Side-chain changes in a minibinder against a Eubacteriales cell wall hydrolase

The target was a cell wall hydrolase from Eubacteriales, possibly a single domain of the protein.

Target sequence: MRYELTAEERDTVERVVMAEAGGESYEGQVLVAQCILNAAEKLGQQPSEAVVTLRYAKGRPEPTQSVRDAVAAVFDRGETITDEPILYFYAPARTTSEWHESQIFVIEVGGHRFFAERSTQ

Starting binder, 90 residues: NELAEAVEASLDELEAEIDAVEEAVEESGNISRRQRRRFRRTIRELRDDLRALRRRLRRVADNLSPESADKMQAIIGMAFHQLQHILEEL

This is the structural model for those sequences.
């Protein structure tokens, strides 16, 4: 809704979501796509540019249909899992990230925890 | 300038984490030579970003806009994301 993506831009965003959350549920994939959208707005960049600037995963694996659907939901239809301005996420398998946990926790889906940016402290 | 001080504090935190993760990468016995080389490259890229942000912060000094501060904080936050990815693989 807020961004019109060319086919190439969409493919890039889809592949980044696949690299970051391909093994997660559809809801986890939507949440990662939301983070990308919110980051792009914060940077004032197209989403496909923002993921490069912010050094999202560099792999470009083939996206699943679930990932493509999640990207379409967020970028084409403006769908959200949360209205909170989530920006950061990680999957604490063996360790916790002190930095992430110091942000504003919003939601956990599957193995991923999602955060909004804290006010600076 | 409060915005600049906040970004500076975040950069200090990031630098400490880069140093800690670099040490962990060098001490790890669980990763291949190829993985270690890739992690070193990522760490080098993040240090370059840190240095670029410090230089930009010094140039803008007391004139840092909220928009620019937000961009810097987002870059810093995603650097922590990359460092956490490395830690999970060691």
């Amino acid at each position: 809704m807020r961004y019109e993506l060319t086919a190439e831009e969409r493919d890039t965003v889809e592949r980044v979501v696949m690299a970051e959350a391909g093994g997660e549920s559809y809801e986890g994939q939507v949440l990662v796509a939301q983070c990308i959208l919110n980051a792009a707005e914060k940077l004032g960049q197209q989403p496909s540019e923002a993921v490069v600037t912010l050094r999202y995963a560099k792999g470009r694996p083939e996206p699943t249909q679930s990932v493509r659907d999640a990207v379409a939901a967020v970028f084409d239809r403006g769908e959200t899992i949360t209205d909170e301005p989530i920006l950061y996420f990680y999957a604490p398998a063996r360790t916790t990230s002190e930095w992430h946990e110091s942000q504003i926790f919003v939601i956990e889906v599957g193995g991923h925890r999602f955060f909004a940016e804290r006010s600076t402290q | 300038n409060e915005l600049a001080e906040a970004v500076e504090a975040s950069l200090d935190e990031l630098e400490a984490e880069i140093d800690a993760v670099e040490e962990a990468v060098e001490e790890s016995g669980n990763i291949s030579r190829r993985q270690r080389r890739r992690f070193r490259r990522t760490i080098r890229e993040l240090r370059d970003d840190l240095r670029a942000l410090r230089r930009r912060l010094r140039r803008v000094a007391d004139n840092l806009s909220p928009e620019s501060a937000d961009k810097m904080q987002a870059i810093i936050g995603m650097a922590f994301h990359q460092l956490q990815h490395i830690l999970e693989e060691l």

The site included target helix residues Glu20, Ala39, Lys42, Leu43, Leu54, Trp99 and His100, a strand from Leu87 to Tyr90, and loops bearing Arg55, Tyr56, Lys58, Ala91 to Ser97, and Glu117. The binder met it mainly through its third helix (positions 70–88 below), with support from the second (45–57) and first (6 and 13). All structures and outcomes here were computed, and none was measured. Every change was made in the binder, starting from the best design so far.

Trial 1. Gln73→Met and Gln84→Val were combined. The backbone of Gln73 had hydrogen-bonded to target Tyr88, while Gln84 lay against target Tyr90 and Ser97 and bonded to Thr95. The variant was predicted to be a worse binder than the starting design. Met73 only grazed target Glu117, and Val84 kept its packing but could not bond to Thr95, a possible cost.

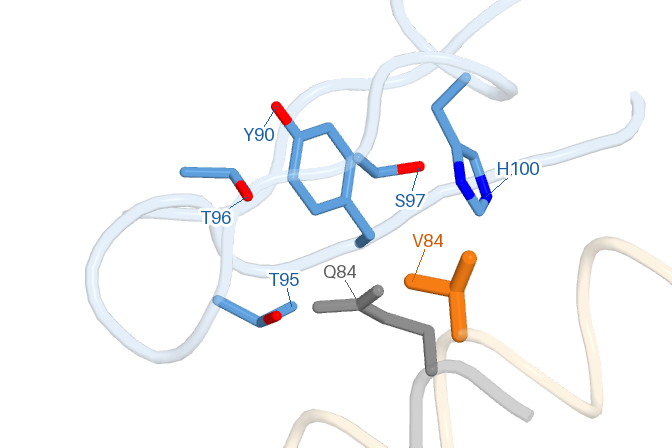
Gln84→Val beside target Tyr90, Thr95 and Ser97, with the old side chain gray, the new one orange and target residues blue. These views use one predicted model apiece and draw its polar contacts as dashes; the text counts only contacts that most of the models share.

Trial 2. Glu45→Arg replaced salt bridges to target Arg55 and Lys58, and His81→Gln replaced a residue hydrogen-bonded to target Glu20 and the Phe89 backbone. Predicted binding was sharply down. Gln81 kept only the Phe89 bond, and Arg45 set a positive charge beside two others, making repulsion a likely cause.

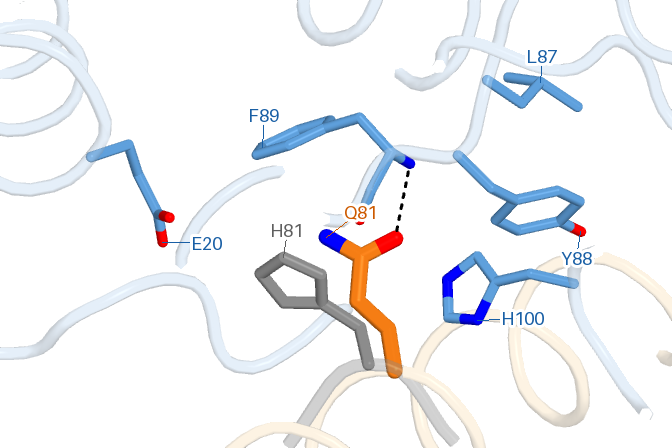
His81→Gln near target Glu20, Phe89 and His100.

Trial 3. Ala6→Leu, Met78→Val and Glu88→Trp altered residues that touched, respectively, target Thr120, Leu54 and Tyr56, and the Ala93–Thr95 loop. Modelled binding deteriorated greatly. No reliable complex emerged, so the loss could not be traced to particular contacts.

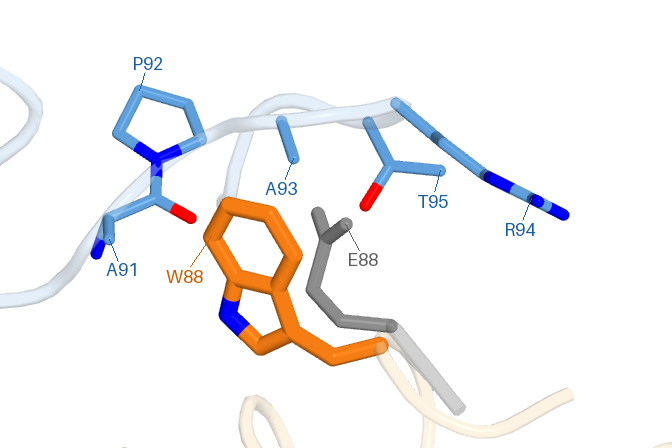
Glu88→Trp overlaid on the earlier design's pose, beside target Ala91 to Thr95.

Trial 4. Glu45→Tyr removed the partner of target Arg55 and Lys58, and Phe80→Met replaced a ring resting on target Trp99. This binder was expected to engage the target much less tightly. Met80 still met Trp99, but Tyr45 merely brushed Lys58, suggesting that the lost charge pairing mattered.

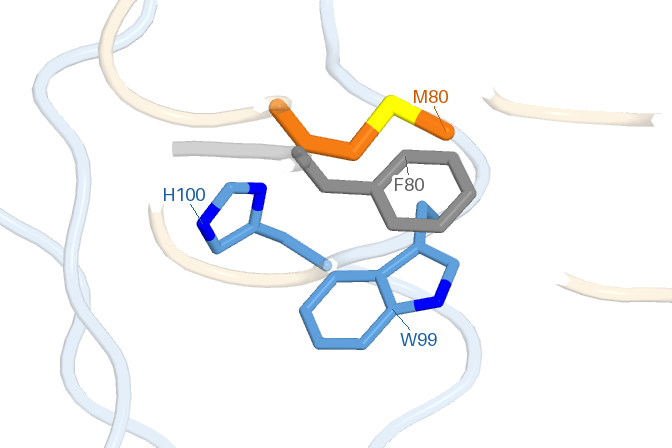
Phe80→Met beside target Trp99 and His100.

Trial 5. Glu45→Tyr, again replacing the salt bridges, joined Ala74→Gln and His81→Trp. Ala74 had scarcely reached target Lys42, Leu43, Leu54 and Tyr88, whereas His81 bonded to target Glu20 and Phe89. The model indicated severely impaired binding. The binder's placement was uncertain, though tryptophan may have been too bulky for position 81.

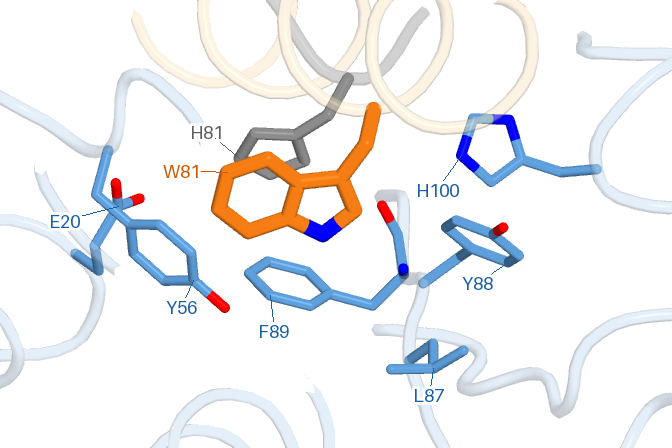
His81→Trp near target Glu20, Tyr88 and Phe89.

Trial 6. Gln73→Asn shortened the residue beside target Tyr88, and Met78→Glu replaced the one against target Leu54 and Tyr56. Together they greatly impaired predicted binding. No dependable pose was found, but a carboxylate would plausibly be costly to bury on that largely nonpolar patch.

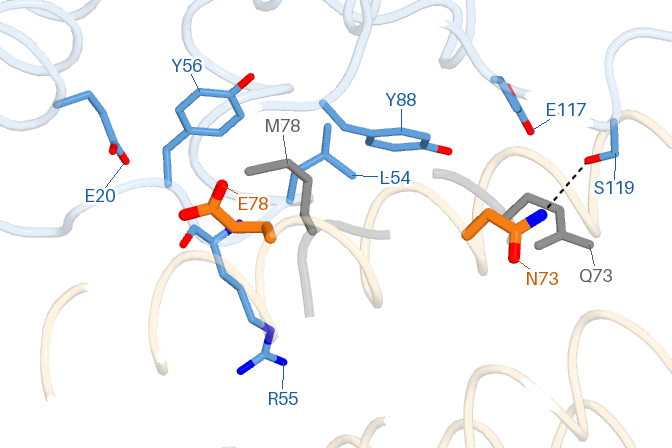
Met78→Glu and Gln73→Asn with target Leu54, Tyr56 and Tyr88.

Trial 7. Glu13→Arg and Asp49→Ala removed salt bridges to target Arg118 and Arg55, respectively, while Gln84→Asn shortened the partner of target Thr95. The variant was predicted to be a far worse binder. Arg13 found no stable partner, Ala49 only packed against Arg55, and Asn84 bonded to the target's Ala91 backbone instead. Binder Glu45 also lost Arg55, so weakened charge pairing probably contributed.

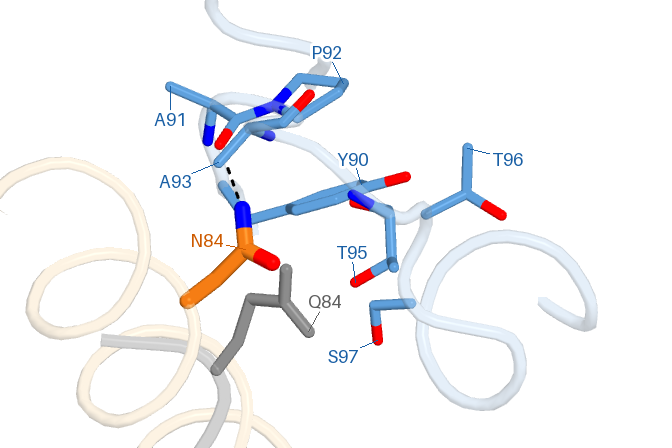
Gln84→Asn near target Tyr90, Ala91 and Thr95.

Trial 8. Glu45→Val replaced the bridges to target Arg55 and Lys58, and Leu46→Phe enlarged a residue at the fringe of Arg55. Computed binding fell steeply. Both new side chains lay against Arg55, but nonpolar contact apparently did not make up for the acid.

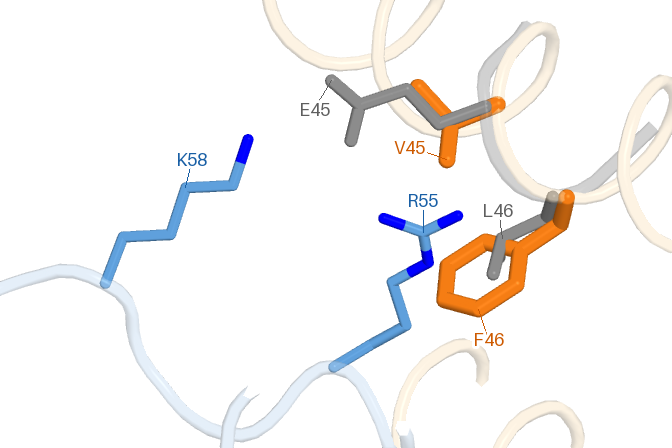
Glu45→Val and Leu46→Phe beside target Arg55 and Lys58.

Trial 9. Ala6→Phe, beside target Thr120, accompanied Glu45→Phe at the salt bridges and Glu88→Arg, where glutamate had bonded to target Ala93, Arg94 and Thr95. Predicted binding deteriorated markedly. Phe6 added contact with target Arg118, Phe45 hardly reached target Lys58, and Arg88 shifted to target Ala91. The loss of either acid could have been responsible.

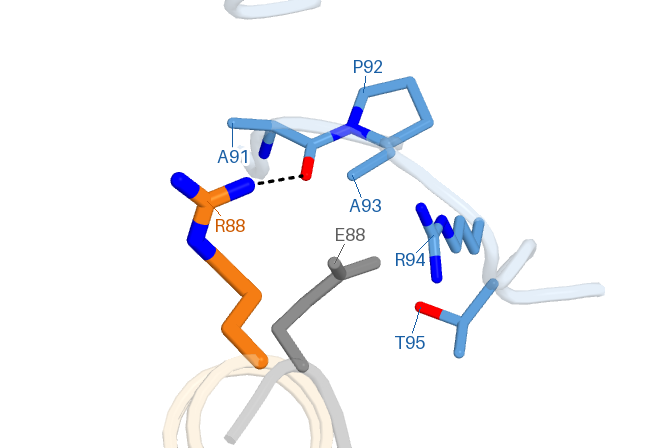
Glu88→Arg beside the target loop from Ala91 to Thr95.

Trial 10. Asp49→Glu lengthened a partner of target Arg55, and Gln84→Leu replaced the amide bonded to target Thr95. The binder was modelled as engaging far less tightly. Glu49 preserved the salt bridge, while Leu84 packed against target Tyr90, Thr95 and Ser97 without the hydrogen bond, again suggesting a preference for glutamine.

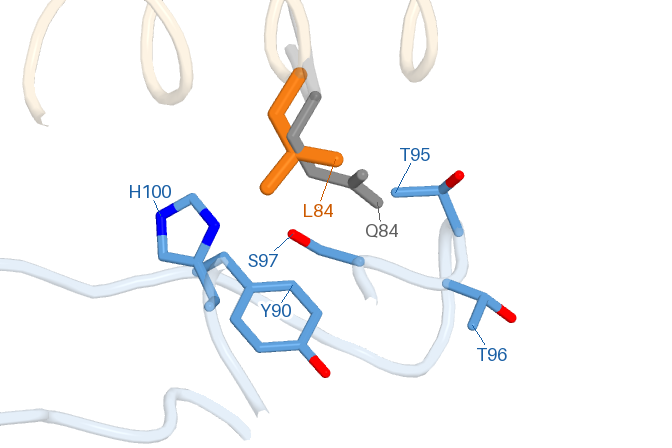
Gln84→Leu near target Tyr90, Thr95 and Ser97.

Trial 11. Glu45→Val, at the bridges to target Arg55 and Lys58, was paired with Leu46→Ile at the edge of Arg55. The calculation indicated impaired binding. Val45 rested on Arg55, Ile46 made no lasting contact, and binder Gln82 lost its bond to the Arg55 backbone. The missing acid was again a likely factor.

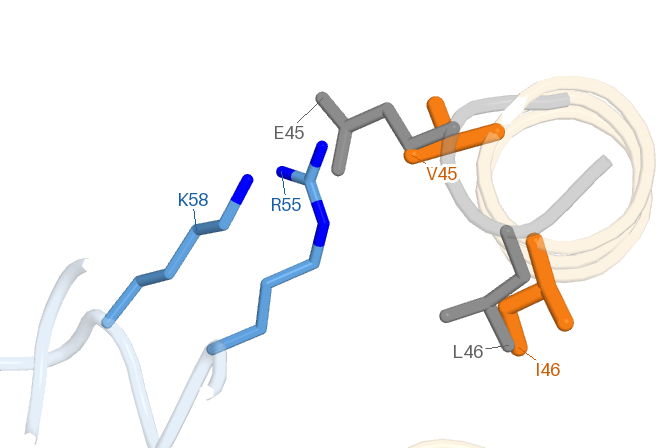
Glu45→Val and Leu46→Ile near target Arg55 and Lys58.

Trial 12. Glu45→Lys reversed the charge facing target Arg55 and Lys58, Gln73→Thr altered the neighbor of target Tyr88, and Gln82→Leu replaced a bond to the Arg55 backbone. The changes strongly impaired predicted binding. Thr73 met target Trp99, but Lys45 sat near the like-charged Lys58 and Leu82 only skimmed Arg55, probably loosening the hold on that loop.

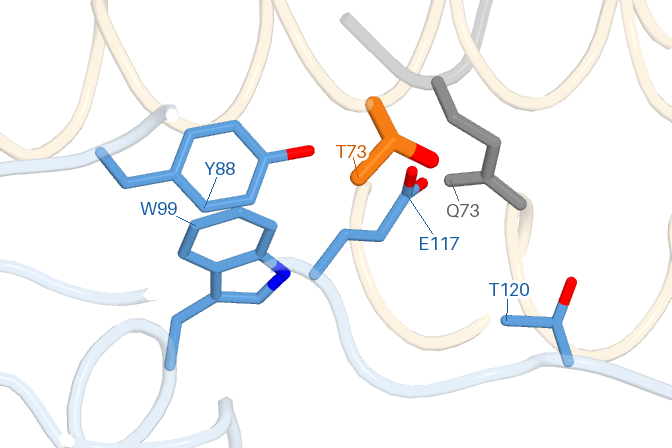
Gln73→Thr with target Tyr88, Trp99 and Glu117.

Trial 13. Ala74→Leu enlarged a residue that had barely reached the target, and Met78→His replaced the side chain against target Leu54 and Tyr56. The variant was predicted to be a better binder and became the best design so far, so both changes were carried forward. Leu74 packed against target Ala39, Leu43, Leu54, Leu87 and Tyr88, apparently filling a hydrophobic pocket. His78 kept methionine's contacts, added target Tyr88 and hydrogen-bonded to Tyr56. Their separate contributions were not resolved.

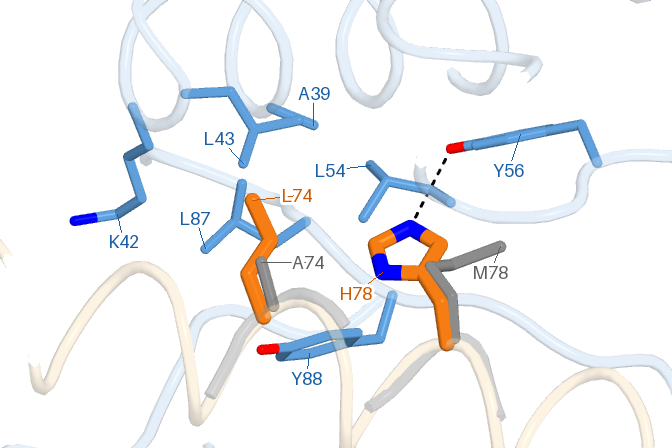
Ala74→Leu and Met78→His among target Ala39, Leu43, Leu54, Tyr56, Leu87 and Tyr88.

Trial 14. His78→Leu removed the bond to target Tyr56, and Glu88→Leu removed those to target Ala93–Thr95. Predicted binding was about flat, and neither change was kept. Leu78 retained histidine's packing partners, while Leu88 had little contact. Unless the effects cancelled, these hydrogen bonds were dispensable, as was the Gln84 bond to target Thr95, which also disappeared.

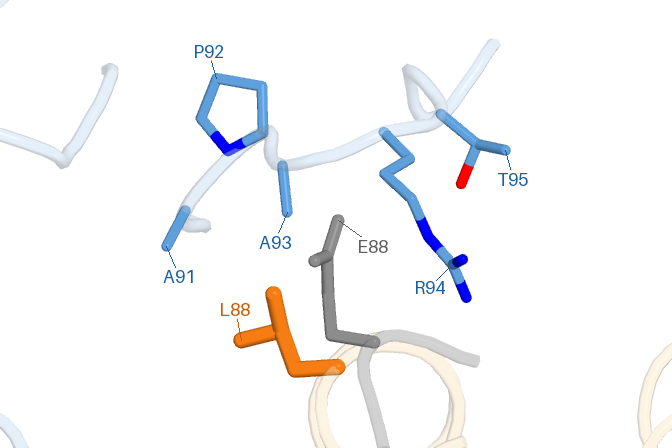
Glu88→Leu beside target Ala91 to Thr95.

Trial 15. Leu74→Phe, in the hydrophobic pocket, was combined with Gln84→Leu and Glu88→Trp, both replacing residues bonded to target Thr95. Expected binding deteriorated substantially. Phe74 retained leucine's partners and added target Lys42, Leu84 left target Tyr90 and Ser97 for His100, and Trp88 only packed on Thr95. The bulkier groups may have unsettled the helix.

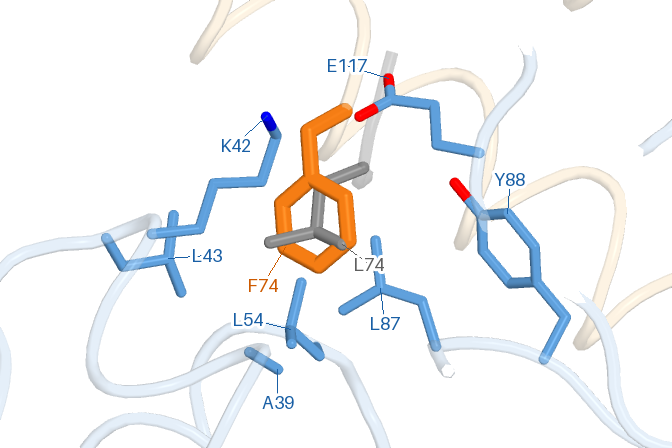
Leu74→Phe among target Ala39, Lys42, Leu43, Leu54 and Leu87.

Trial 16. Leu74→Gln made the pocket residue polar, and Phe80→Tyr added a hydroxyl to the ring on target Trp99. The binder was predicted to engage less tightly than the best design so far. Tyr80 stayed on Trp99. Gln74 bonded to the target's Ala39 backbone but abandoned Leu43, Leu54, Leu87 and Tyr88, the likelier cost.

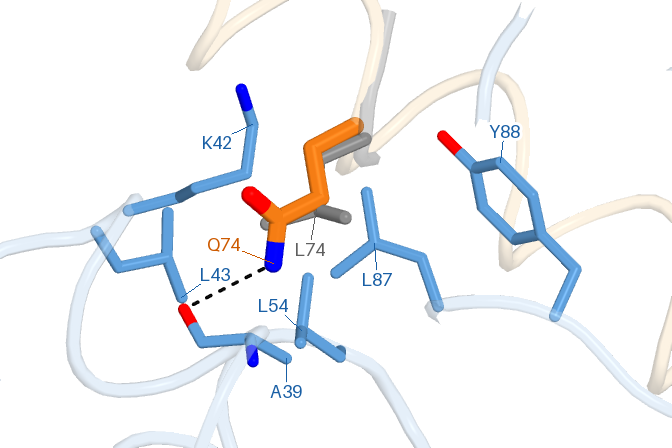
Leu74→Gln near target Ala39, Lys42, Leu43 and Leu54.

Trial 17. Gln73→Arg altered a residue by then only grazing target Tyr88 and Glu117, and Gln84→Leu again replaced the partner of target Thr95. Modelled binding was impaired. Arg73 gained a salt bridge to Glu117, but Leu84 lacked the Thr95 bond and binder Glu88 lost bonds to the same loop. Given trial 14, those losses did not fully explain the result.

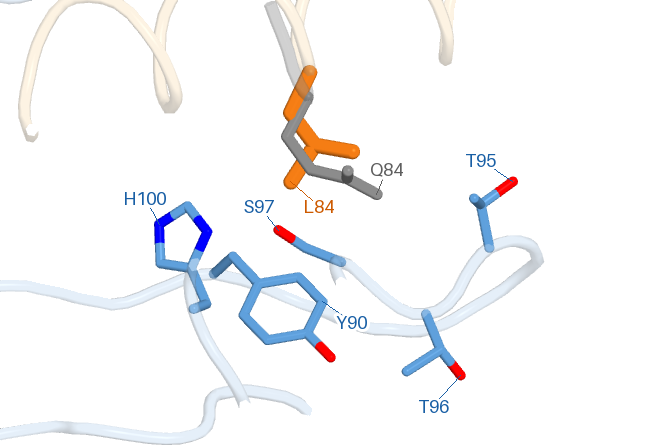
Gln84→Leu beside target Tyr90, Thr95 and Ser97.

Trial 18. Leu57→Asn altered a residue without lasting target contact, Phe80→His replaced the ring on target Trp99, and His81→Gln replaced the partner of target Glu20 and Phe89. Together they improved predicted binding, and all were kept. Asn57 remained off the interface and His80 stayed on Trp99. Gln81 lost Glu20, kept the Phe89 bond and met target His100, while binder His78 bonded to the target's Leu87 backbone. The contacts singled out no cause, but Gln81's acceptance here pointed toward Arg45 as the liability in trial 2.

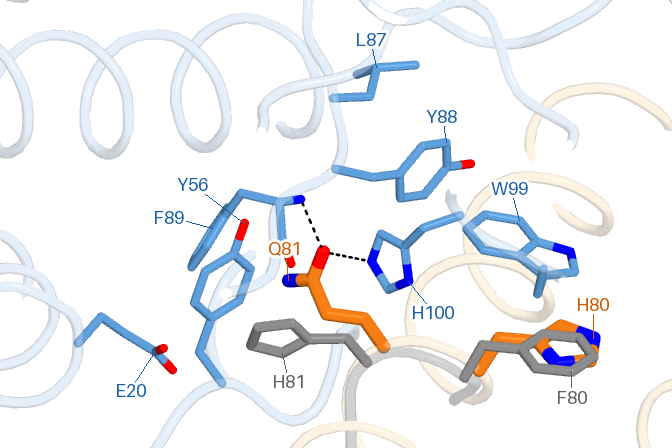
His81→Gln and Phe80→His with target Glu20, Phe89, Trp99 and His100.

The best design overall came from trial 18 and carried Leu57→Asn, Ala74→Leu, Met78→His, Phe80→His and His81→Gln. It was predicted to bind far better than the starting design, with a confidently modelled interface.

Final sequence: NELAEAVEASLDELEAEIDAVEEAVEESGNISRRQRRRFRRTIRELRDDLRALRRRNRRVADNLSPESADKMQLIIGHAHQQLQHILEEL

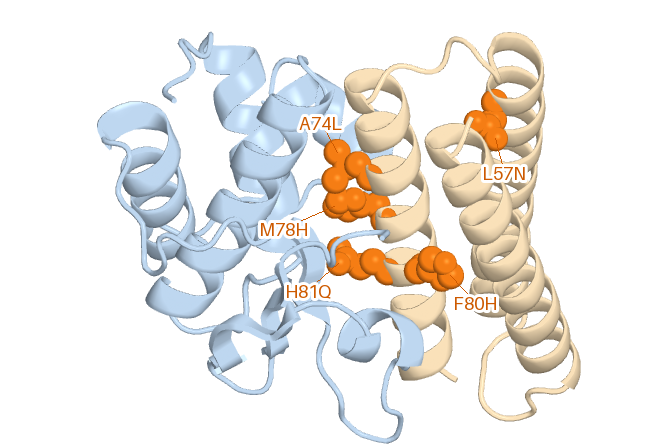
The final complex, with the target pale blue, the binder pale orange and side chains differing from the start as orange spheres.

Although no change was tested alone, the predictions favored a medium hydrophobic residue at binder position 74, with leucine filling the pocket around target Leu43, Leu54 and Leu87. They favored histidine or leucine at 78 against target Tyr56, a ring such as histidine at 80 on target Trp99, and glutamine or histidine at 81 to bond with the target's Phe89 backbone. Acids at 45 and 49 and glutamine at 82 suited the target's basic Arg55–Lys58 loop, and every variant replacing Glu45 or Gln84 fared worse. Position 88 appeared to tolerate leucine. The predictions argued against positive charge at 45, glutamine or phenylalanine at 74, valine or glutamate at 78, and tryptophan at 81 or 88.